User: The surface at issue is a patch of strands and loops, with a little helix at its edge, where greasy and aromatic side chains sit among several acids. It belongs to the DUF7668 domain-containing protein from Oscillospiraceae, and an antibody Fv covers it.
Target sequence: MHGYQIRTLIEKMYLIQRLIVEQNWDELKKTCKIACEVEEILYEINQYPGKITCCENINDFFDTLVLGDFDGFNIYATIDFWYDNEQSDLSMECYAEFYGRLLKSITLNKVHVF
Starting VH and VL: VH: QVQLVQSGGGVVQPGRSLKLSCLASGYSIALSSMNWVKQRPGRGLEWIGRIEGSKGSTHYNQDFKDRFTISRDKSKNTLYLQMNSLRPEDTAVYYCARTNGKALADWGQGTLVTVSS VL: DIQMTQSPSTLSASVGDRVTITCKASENIGYYLSWYQQKPGKAPKLLIYGASNLQTGVPSRFSGSGSGTDFTLTISSLQPDDFATYYCGQIQSYPLTFGQGTKVEVK

Modelled complex:
Amino acid sequence: MHGYQIRTLIEKMYLIQRLIVEQNWDELKKTCKIACEVEEILYEINQYPGKITCCENINDFFDTLVLGDFDGFNIYATIDFWYDNEQSDLSMECYAEFYGRLLKSITLNKVHVF
Amino acid sequence: QVQLVQSGGGVVQPGRSLKLSCLASGYSIALSSMNWVKQRPGRGLEWIGRIEGSKGSTHYNQDFKDRFTISRDKSKNTLYLQMNSLRPEDTAVYYCARTNGKALADWGQGTLVTVSS
Amino acid sequence: DIQMTQSPSTLSASVGDRVTITCKASENIGYYLSWYQQKPGKAPKLLIYGASNLQTGVPSRFSGSGSGTDFTLTISSLQPDDFATYYCGQIQSYPLTFGQGTKVEVK
Repeated sequence: MHGYQIRTLIEKMYLIQRLIVEQNWDELKKTCKIACEVEEILYEINQYPGKITCCENINDFFDTLVLGDFDGFNIYATIDFWYDNEQSDLSMECYAEFYGRLLKSITLNKVHVF
Repeated sequence: QVQLVQSGGGVVQPGRSLKLSCLASGYSIALSSMNWVKQRPGRGLEWIGRIEGSKGSTHYNQDFKDRFTISRDKSKNTLYLQMNSLRPEDTAVYYCARTNGKALADWGQGTLVTVSS
Repeated sequence: DIQMTQSPSTLSASVGDRVTITCKASENIGYYLSWYQQKPGKAPKLLIYGASNLQTGVPSRFSGSGSGTDFTLTISSLQPDDFATYYCGQIQSYPLTFGQGTKVEVK
């Protein structure tokens, strides 16, 4: 997977995570496809002590990225949520489709402890 | 930096109990899943169970669920394994391990438990 | 329970060799497969997570591949520090399970 695709993917996943943290569900629905219920997302993120936060350091955020197998077009990826600026065991999983440099689509599959 | 420091092992007779400790530093155990893993001498790795970072939900390998209990003390940042009714086949090194969401990323040094008559 | 089967059980190799270890899951585990290295008297060390993602601080001669049921760990040029036992492990479903191990020893 090329570096420019990884950068595009991580930037989009960061935006998706921020919208979940802010509970901006209307903008989230414009930003990605959603394959789970908002109620399920809320249930998972509310199981933790402390305040859910966005990671302010992009390198620390990138360090939680897990990439699945890339077939040249499609990939699964996960990234972790943060509480009180500390990494948690809660992840969001996305499914992305690429046409070359273009991120054609991204789907939020689930919010889950793996 | 994450460190897991284990204690509480030893030699015990069959039928007795032991409580193992795993002290975490460099992160809060309230935010990460913590695991116990067994390794008998000369054998592979066997997952005992975990306690999740959130409300402390536990999941057990069925082989251990009746005799072993996982708990934690968040104020001490310490994970515990209570082992009851110990048997000779429980003789092993016991590891605590932190999940980074995708794998067992950080491991304690291991604690030897010897159960002999 | 998902059974993890490694091949080979023991492998004799020399420094500089390309080493390949395989791991097969009894059920589809997607990409939720990890590789661990263990030396005598030491705890396991994570090498690869999510089938192909290199853990921070692990040398680039280690690589992982596969998805679904068939996975491979490759050491492109074996070094003296790489003589050890290697385990695969899955985190897709409970209980978490490990392969039986592959011992890489000096030829």
I want to learn which mutations help here. What should I know first?

Model: Every structure and every gain, loss or tie discussed here is a computational estimate, not a measurement. Residues are counted sequentially along each chain. Each candidate is compared with the parent, the best design so far, and a mutation is carried forward only if it is predicted to improve on that parent.

User: Take R50L, in CDR-H2 of VH. Does this candidate bind the target less or more avidly than the parent?

Model: Less avidly, and by a wide margin, according to the prediction. The parent is unchanged. R50 only grazes the target's F114, and L50 has no reliably modelled position, so its contacts are unknown. Leucine gives up arginine's positive charge and polarity, which may be what costs the design.

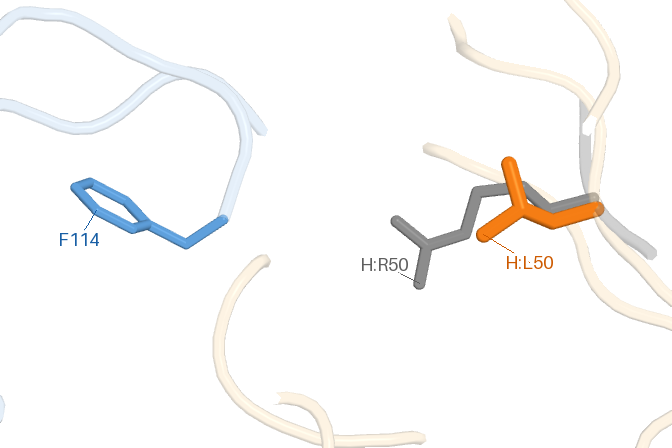
VH R50L beside the target's F114, with the old side chain in gray, the new one in orange and the target in blue. These views use one predicted model apiece and draw its polar contacts as dashes; a bond that most other predictions lack is treated as absent in the text.

User: Give me a call on T99I, in CDR-H3 of VH: keep, cut or indifferent?

Model: Keep; predicted binding improves, and I99 joins the parent. The contacts at the position itself hardly differ, since T99 and I99 both just brush the target's F114. The changes appear next door: VH N100 gains an H-bond to the target's Q87, and VH K102 now packs against F114. Those neighbors may account for the gain, though how residue 99 influences them isn't clear.

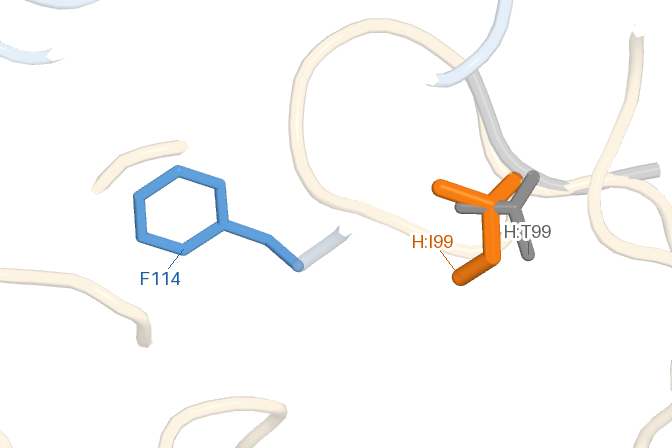
VH T99I near the target's F114.

User: Does E52M, in CDR-H2 of VH, bind the target more tightly than the parent does?

Model: No, far less tightly, by the model's estimate. E52 stays. In the parent it rests against the target's V113, while M52 can't be placed with confidence. A greasy methionine might seem suited to a valine, so losing glutamate's negative charge is a plausible cause, though the contacts don't show what that charge does.

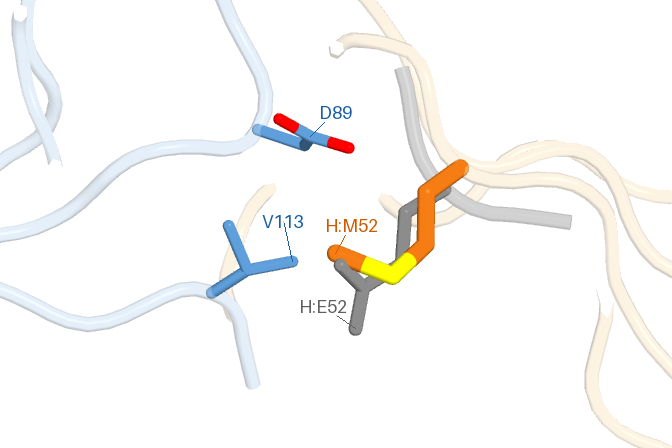
VH E52M with the target's D89 and V113.

User: And E52R, at the same position? Less or more avidly than the parent?

Model: Much less avidly, again as a prediction, so E52 remains. Arginine is long and polar like glutamate but carries the opposite charge. The model finds no dependable placement for R52, so there is no new contact to read. The result is consistent with a need for negative charge here.

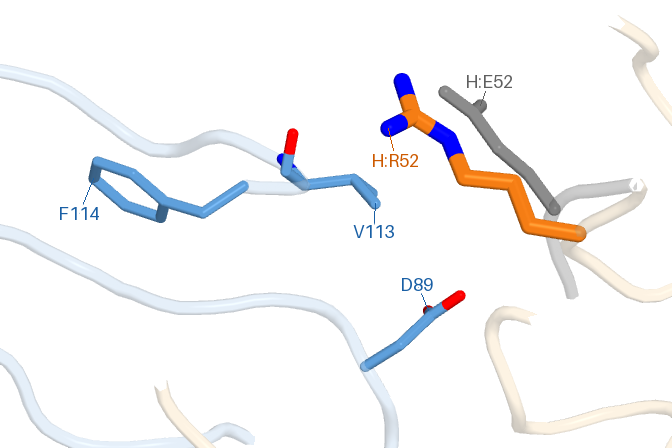
VH E52R laid onto the parent's pose, with the target's D89, V113 and F114.

User: Back to CDR-H3 of VH. I99L swaps one greasy side chain for another of the same size. Keep, cut or indifferent?

Model: Cut; predicted binding worsens, and I99 stays. Both side chains touch the target's F114 only lightly, so the contacts don't explain the loss. What can be said is that greasiness alone doesn't make a residue suitable here: the shape of the side chain seems to matter too.

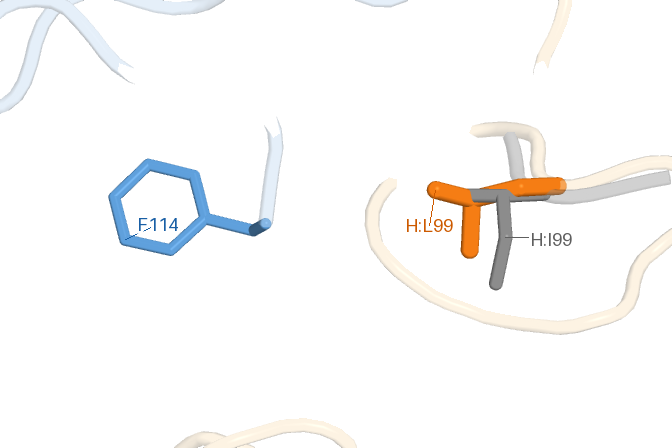
VH I99L near the target's F114.

User: Does L31Y, in CDR-H1 of VH, bind more tightly than the parent?

Model: Yes, more tightly, the prediction says, and Y31 enters the parent. L31 already packs against the target's Y48, Y83, E86 and S88 and shares a backbone-to-backbone H-bond with D89. Y31 keeps all of that and adds an H-bond to D84. A likely reason is that tyrosine is both aromatic and polar, which suits a surface mixing tyrosines with acids. Other contacts appear too: VH K55 pairs backbone to backbone with Q47, the VL Y31 side chain H-bonds to the backbone of T78, and VL Y32 packs on T78.

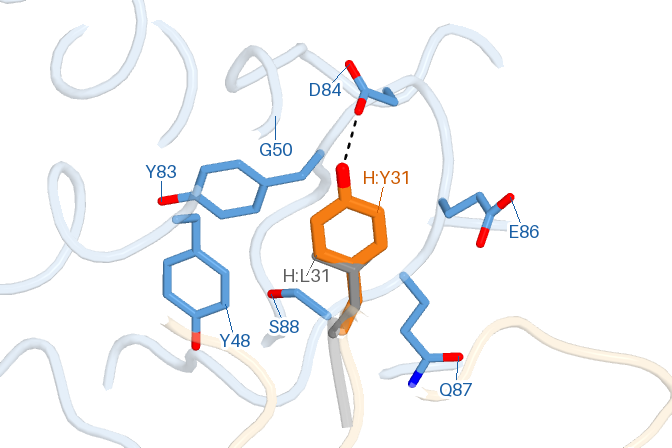
VH L31Y among the target's Y48, G50, Y83, D84, E86, Q87 and S88.

User: What about G101L, in CDR-H3 of VH? Less or more avidly than the parent?

Model: More avidly, as predicted, so L101 is carried forward. G101 has no side chain to offer and scarcely reaches the target's V66. L101 packs against it. Covering an exposed greasy residue with another is the probable source of the gain.

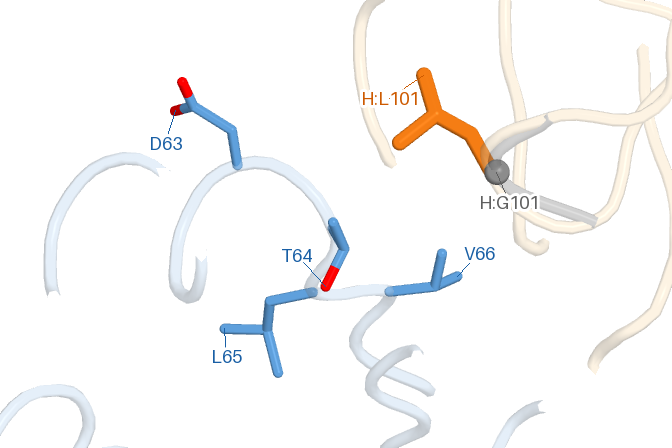
VH G101L with the target's D63, T64, L65 and V66.

User: Give me a call on S54N, in CDR-H2 of VH: keep, cut or indifferent?

Model: Indifferent; predicted binding is flat, and the parent keeps S54. Serine and asparagine both pack against the target's Q47 and Y48. Both are small and polar, so the tie is unsurprising.

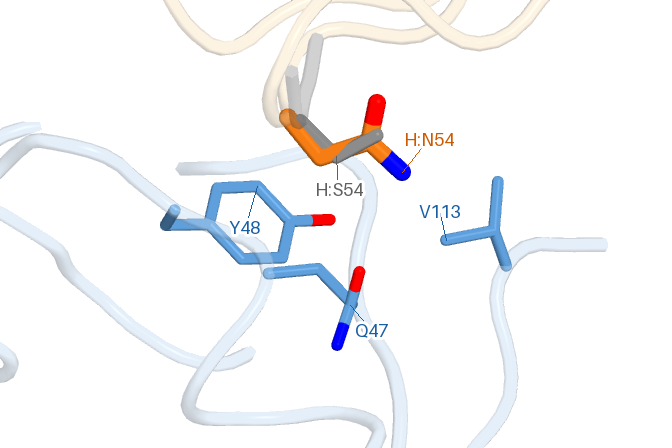
VH S54N with the target's Q47, Y48 and V113.

User: Next door in VH, does K55N bind more tightly than the parent?

Model: No, just as tightly, by prediction, and K55 stays. Either residue keeps the backbone-to-backbone H-bond with the target's Q47. Lysine's side chain also packs on Q47, whereas asparagine's makes an H-bond to Q47's backbone. One contact seems to replace the other, and lysine's charge appears to add little.

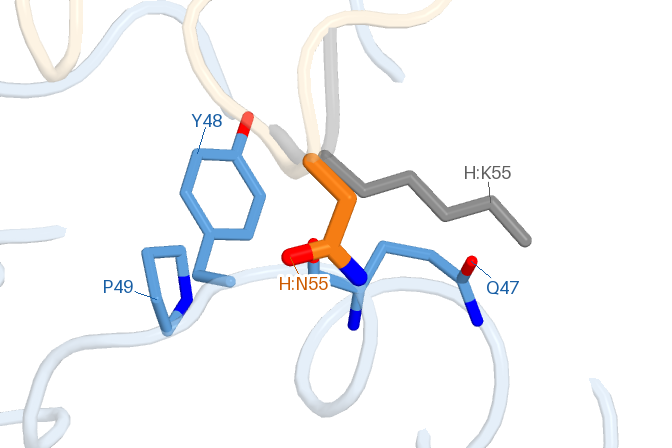
VH K55N with the target's Q47, Y48 and P49.

User: G53H puts a large ring into CDR-H2 of VH. Less or more avidly?

Model: Far less avidly, the model predicts, so G53 is retained. H53 actually gains contacts, packing on the target's Y48 and D89, and the backbone H-bond to D89 survives. But VH Y31 loses its packing on Y48, D84 and S88. The added bulk probably crowds that tyrosine, so the new contacts don't pay for the old ones.

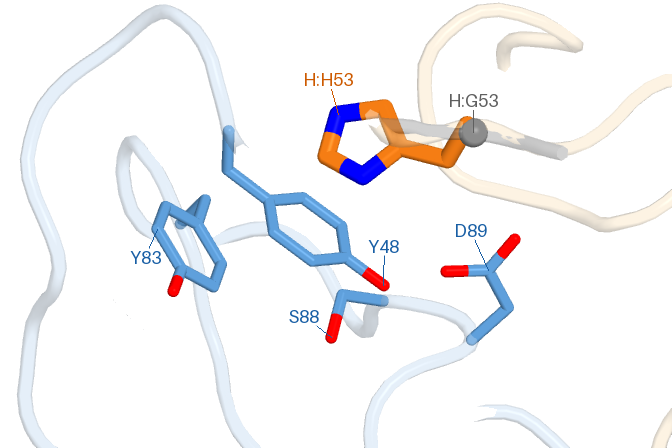
VH G53H with the target's Y48, Y83, S88 and D89.

User: E52I returns to CDR-H2 of VH, with a branched greasy side chain this time. Keep, cut or indifferent?

Model: Cut; predicted binding worsens severely, and E52 stays. It packs on the target's V113 in the parent, and I52 gets no trustworthy placement. Methionine, arginine and isoleucine differ in size and polarity, but all lack glutamate's negative charge, which remains the simplest shared explanation.

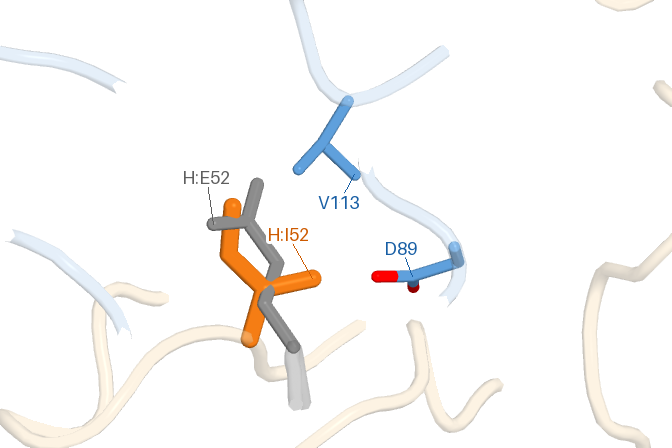
VH E52I with the target's D89 and V113.

User: Does N100A, in CDR-H3 of VH, bind more tightly than the parent?

Model: No, less tightly, on the model's estimate, and N100 stays. Its side chain makes an H-bond to the target's Q87. Alanine has no polar group to do the same and only skims Q87, so the lost H-bond is the likely cost.

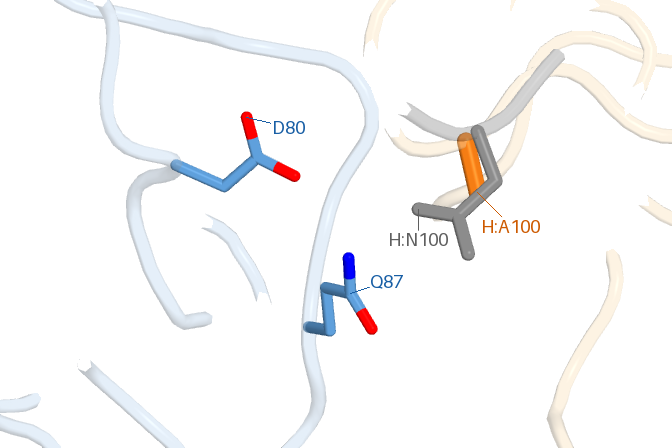
VH N100A with the target's D80 and Q87.

User: S33K brings a positive charge to CDR-H1 of VH, close to the target's D89. Less or more avidly?

Model: Much less avidly, in the prediction, so S33 stays. Serine packs on D89 and H-bonds to it through both backbone and side chain. K33 has no confidently modelled position, so whether it ever meets D89 is unknown. Lysine is far larger than serine, and a lack of room may outweigh any attraction between the charges.

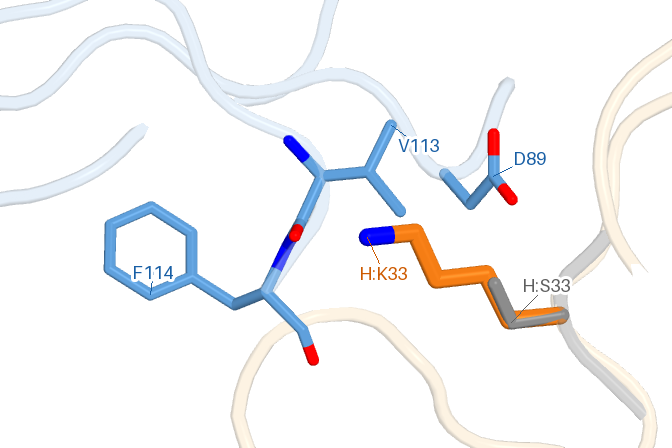
VH S33K laid onto the parent's pose, with the target's D89, V113 and F114.

User: Now the other chain. Give me a call on N53F, in CDR-L2 of VL: keep, cut or indifferent?

Model: Cut; binding is predicted to worsen, and N53 stays. Its side chain H-bonds to the backbone of the target's L67. F53 packs on L67 instead but can't make that H-bond. Greasy contact appears to be a poor exchange for the polar one here.

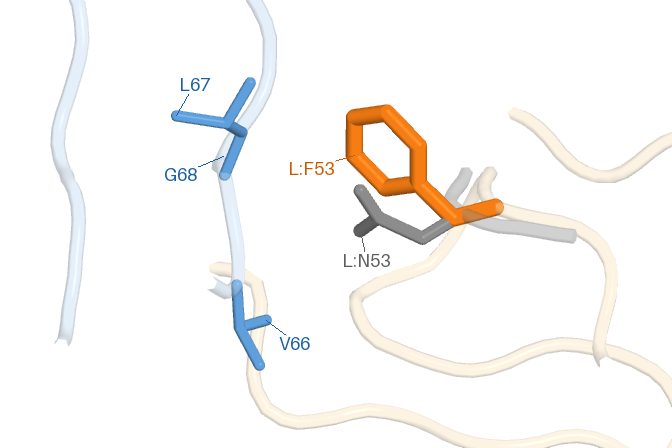
VL N53F with the target's V66, L67 and G68.

User: Does Y31R, in CDR-L1 of VL, bind more tightly than the parent?

Model: No, far less tightly, as modelled, and Y31 stays. The tyrosine packs on the target's V66, L67, G68 and Y76 and H-bonds to the backbone of T78. R31 gains a salt bridge with D69 but keeps only G68 from that set. VL Y32 also loses its packing on T78, although VH K102 picks some up. The new salt bridge probably can't make up for the lost aromatic packing.

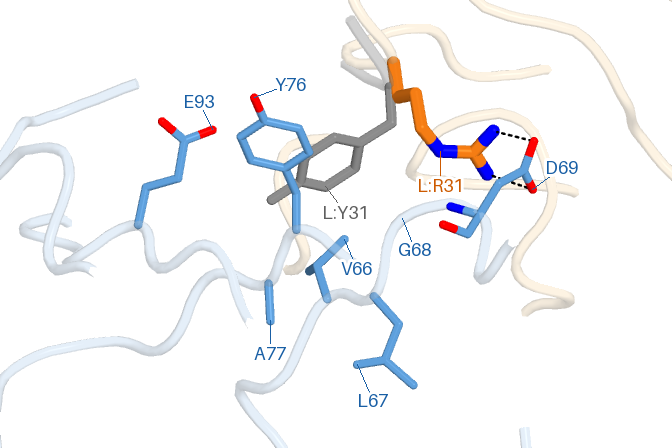
VL Y31R with the target's V66, L67, G68, D69, Y76, A77 and E93.

User: So which design stands as the best overall?

Model: The parent carrying T99I, L31Y and G101L, all in VH, with VL untouched. It is predicted to bind far better than the starting design.
Final VH and VL: VH: QVQLVQSGGGVVQPGRSLKLSCLASGYSIAYSSMNWVKQRPGRGLEWIGRIEGSKGSTHYNQDFKDRFTISRDKSKNTLYLQMNSLRPEDTAVYYCARINLKALADWGQGTLVTVSS VL: DIQMTQSPSTLSASVGDRVTITCKASENIGYYLSWYQQKPGKAPKLLIYGASNLQTGVPSRFSGSGSGTDFTLTISSLQPDDFATYYCGQIQSYPLTFGQGTKVEVK

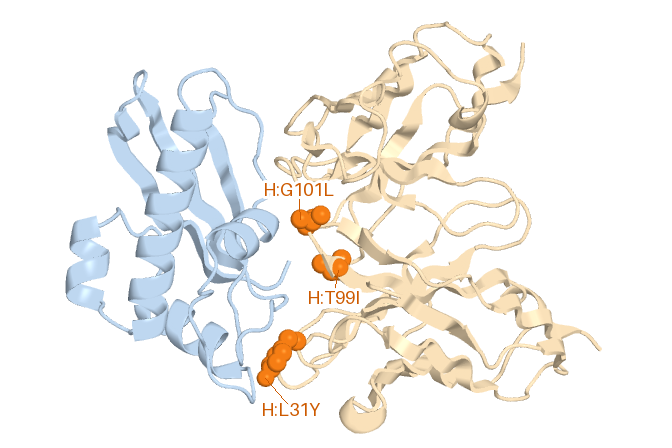
The whole final complex, with the target in pale blue, the binder in pale orange and the changed side chains as orange spheres.

User: What does this target want from a binder, then?

Model: Around V66, the predictions favor greasy and aromatic side chains: VH L101 and VL Y31 both pack there, and replacing that tyrosine with arginine is costly even with a salt bridge gained.

Around D89, they favor small residues in VH. S33 and G53 both H-bond to it, and the larger side chains tried there, lysine and histidine, fare badly. Beside them, VH Y31 suits the mix of tyrosines and acids, and it needs G53 to leave it space.

Polar side chains are favored where they meet a polar partner: VH N100 at Q87 and VL N53 at the backbone of L67. VH E52 is best left as glutamate, since every replacement tried is predicted to be far worse. VH R50 is also best kept, though only leucine has been tried against it. At VH 99, isoleucine beats both threonine and leucine, for reasons the contacts don't settle.

VH 54 and 55 look tolerant, at least of asparagine. VH K102, which forms a salt bridge with D80 and an H-bond to S91, looks important in the model, but no mutation here tests it. The things to avoid are bulk near D89, loss of the charge at E52, and trading an established contact for a new one merely because the new one looks attractive.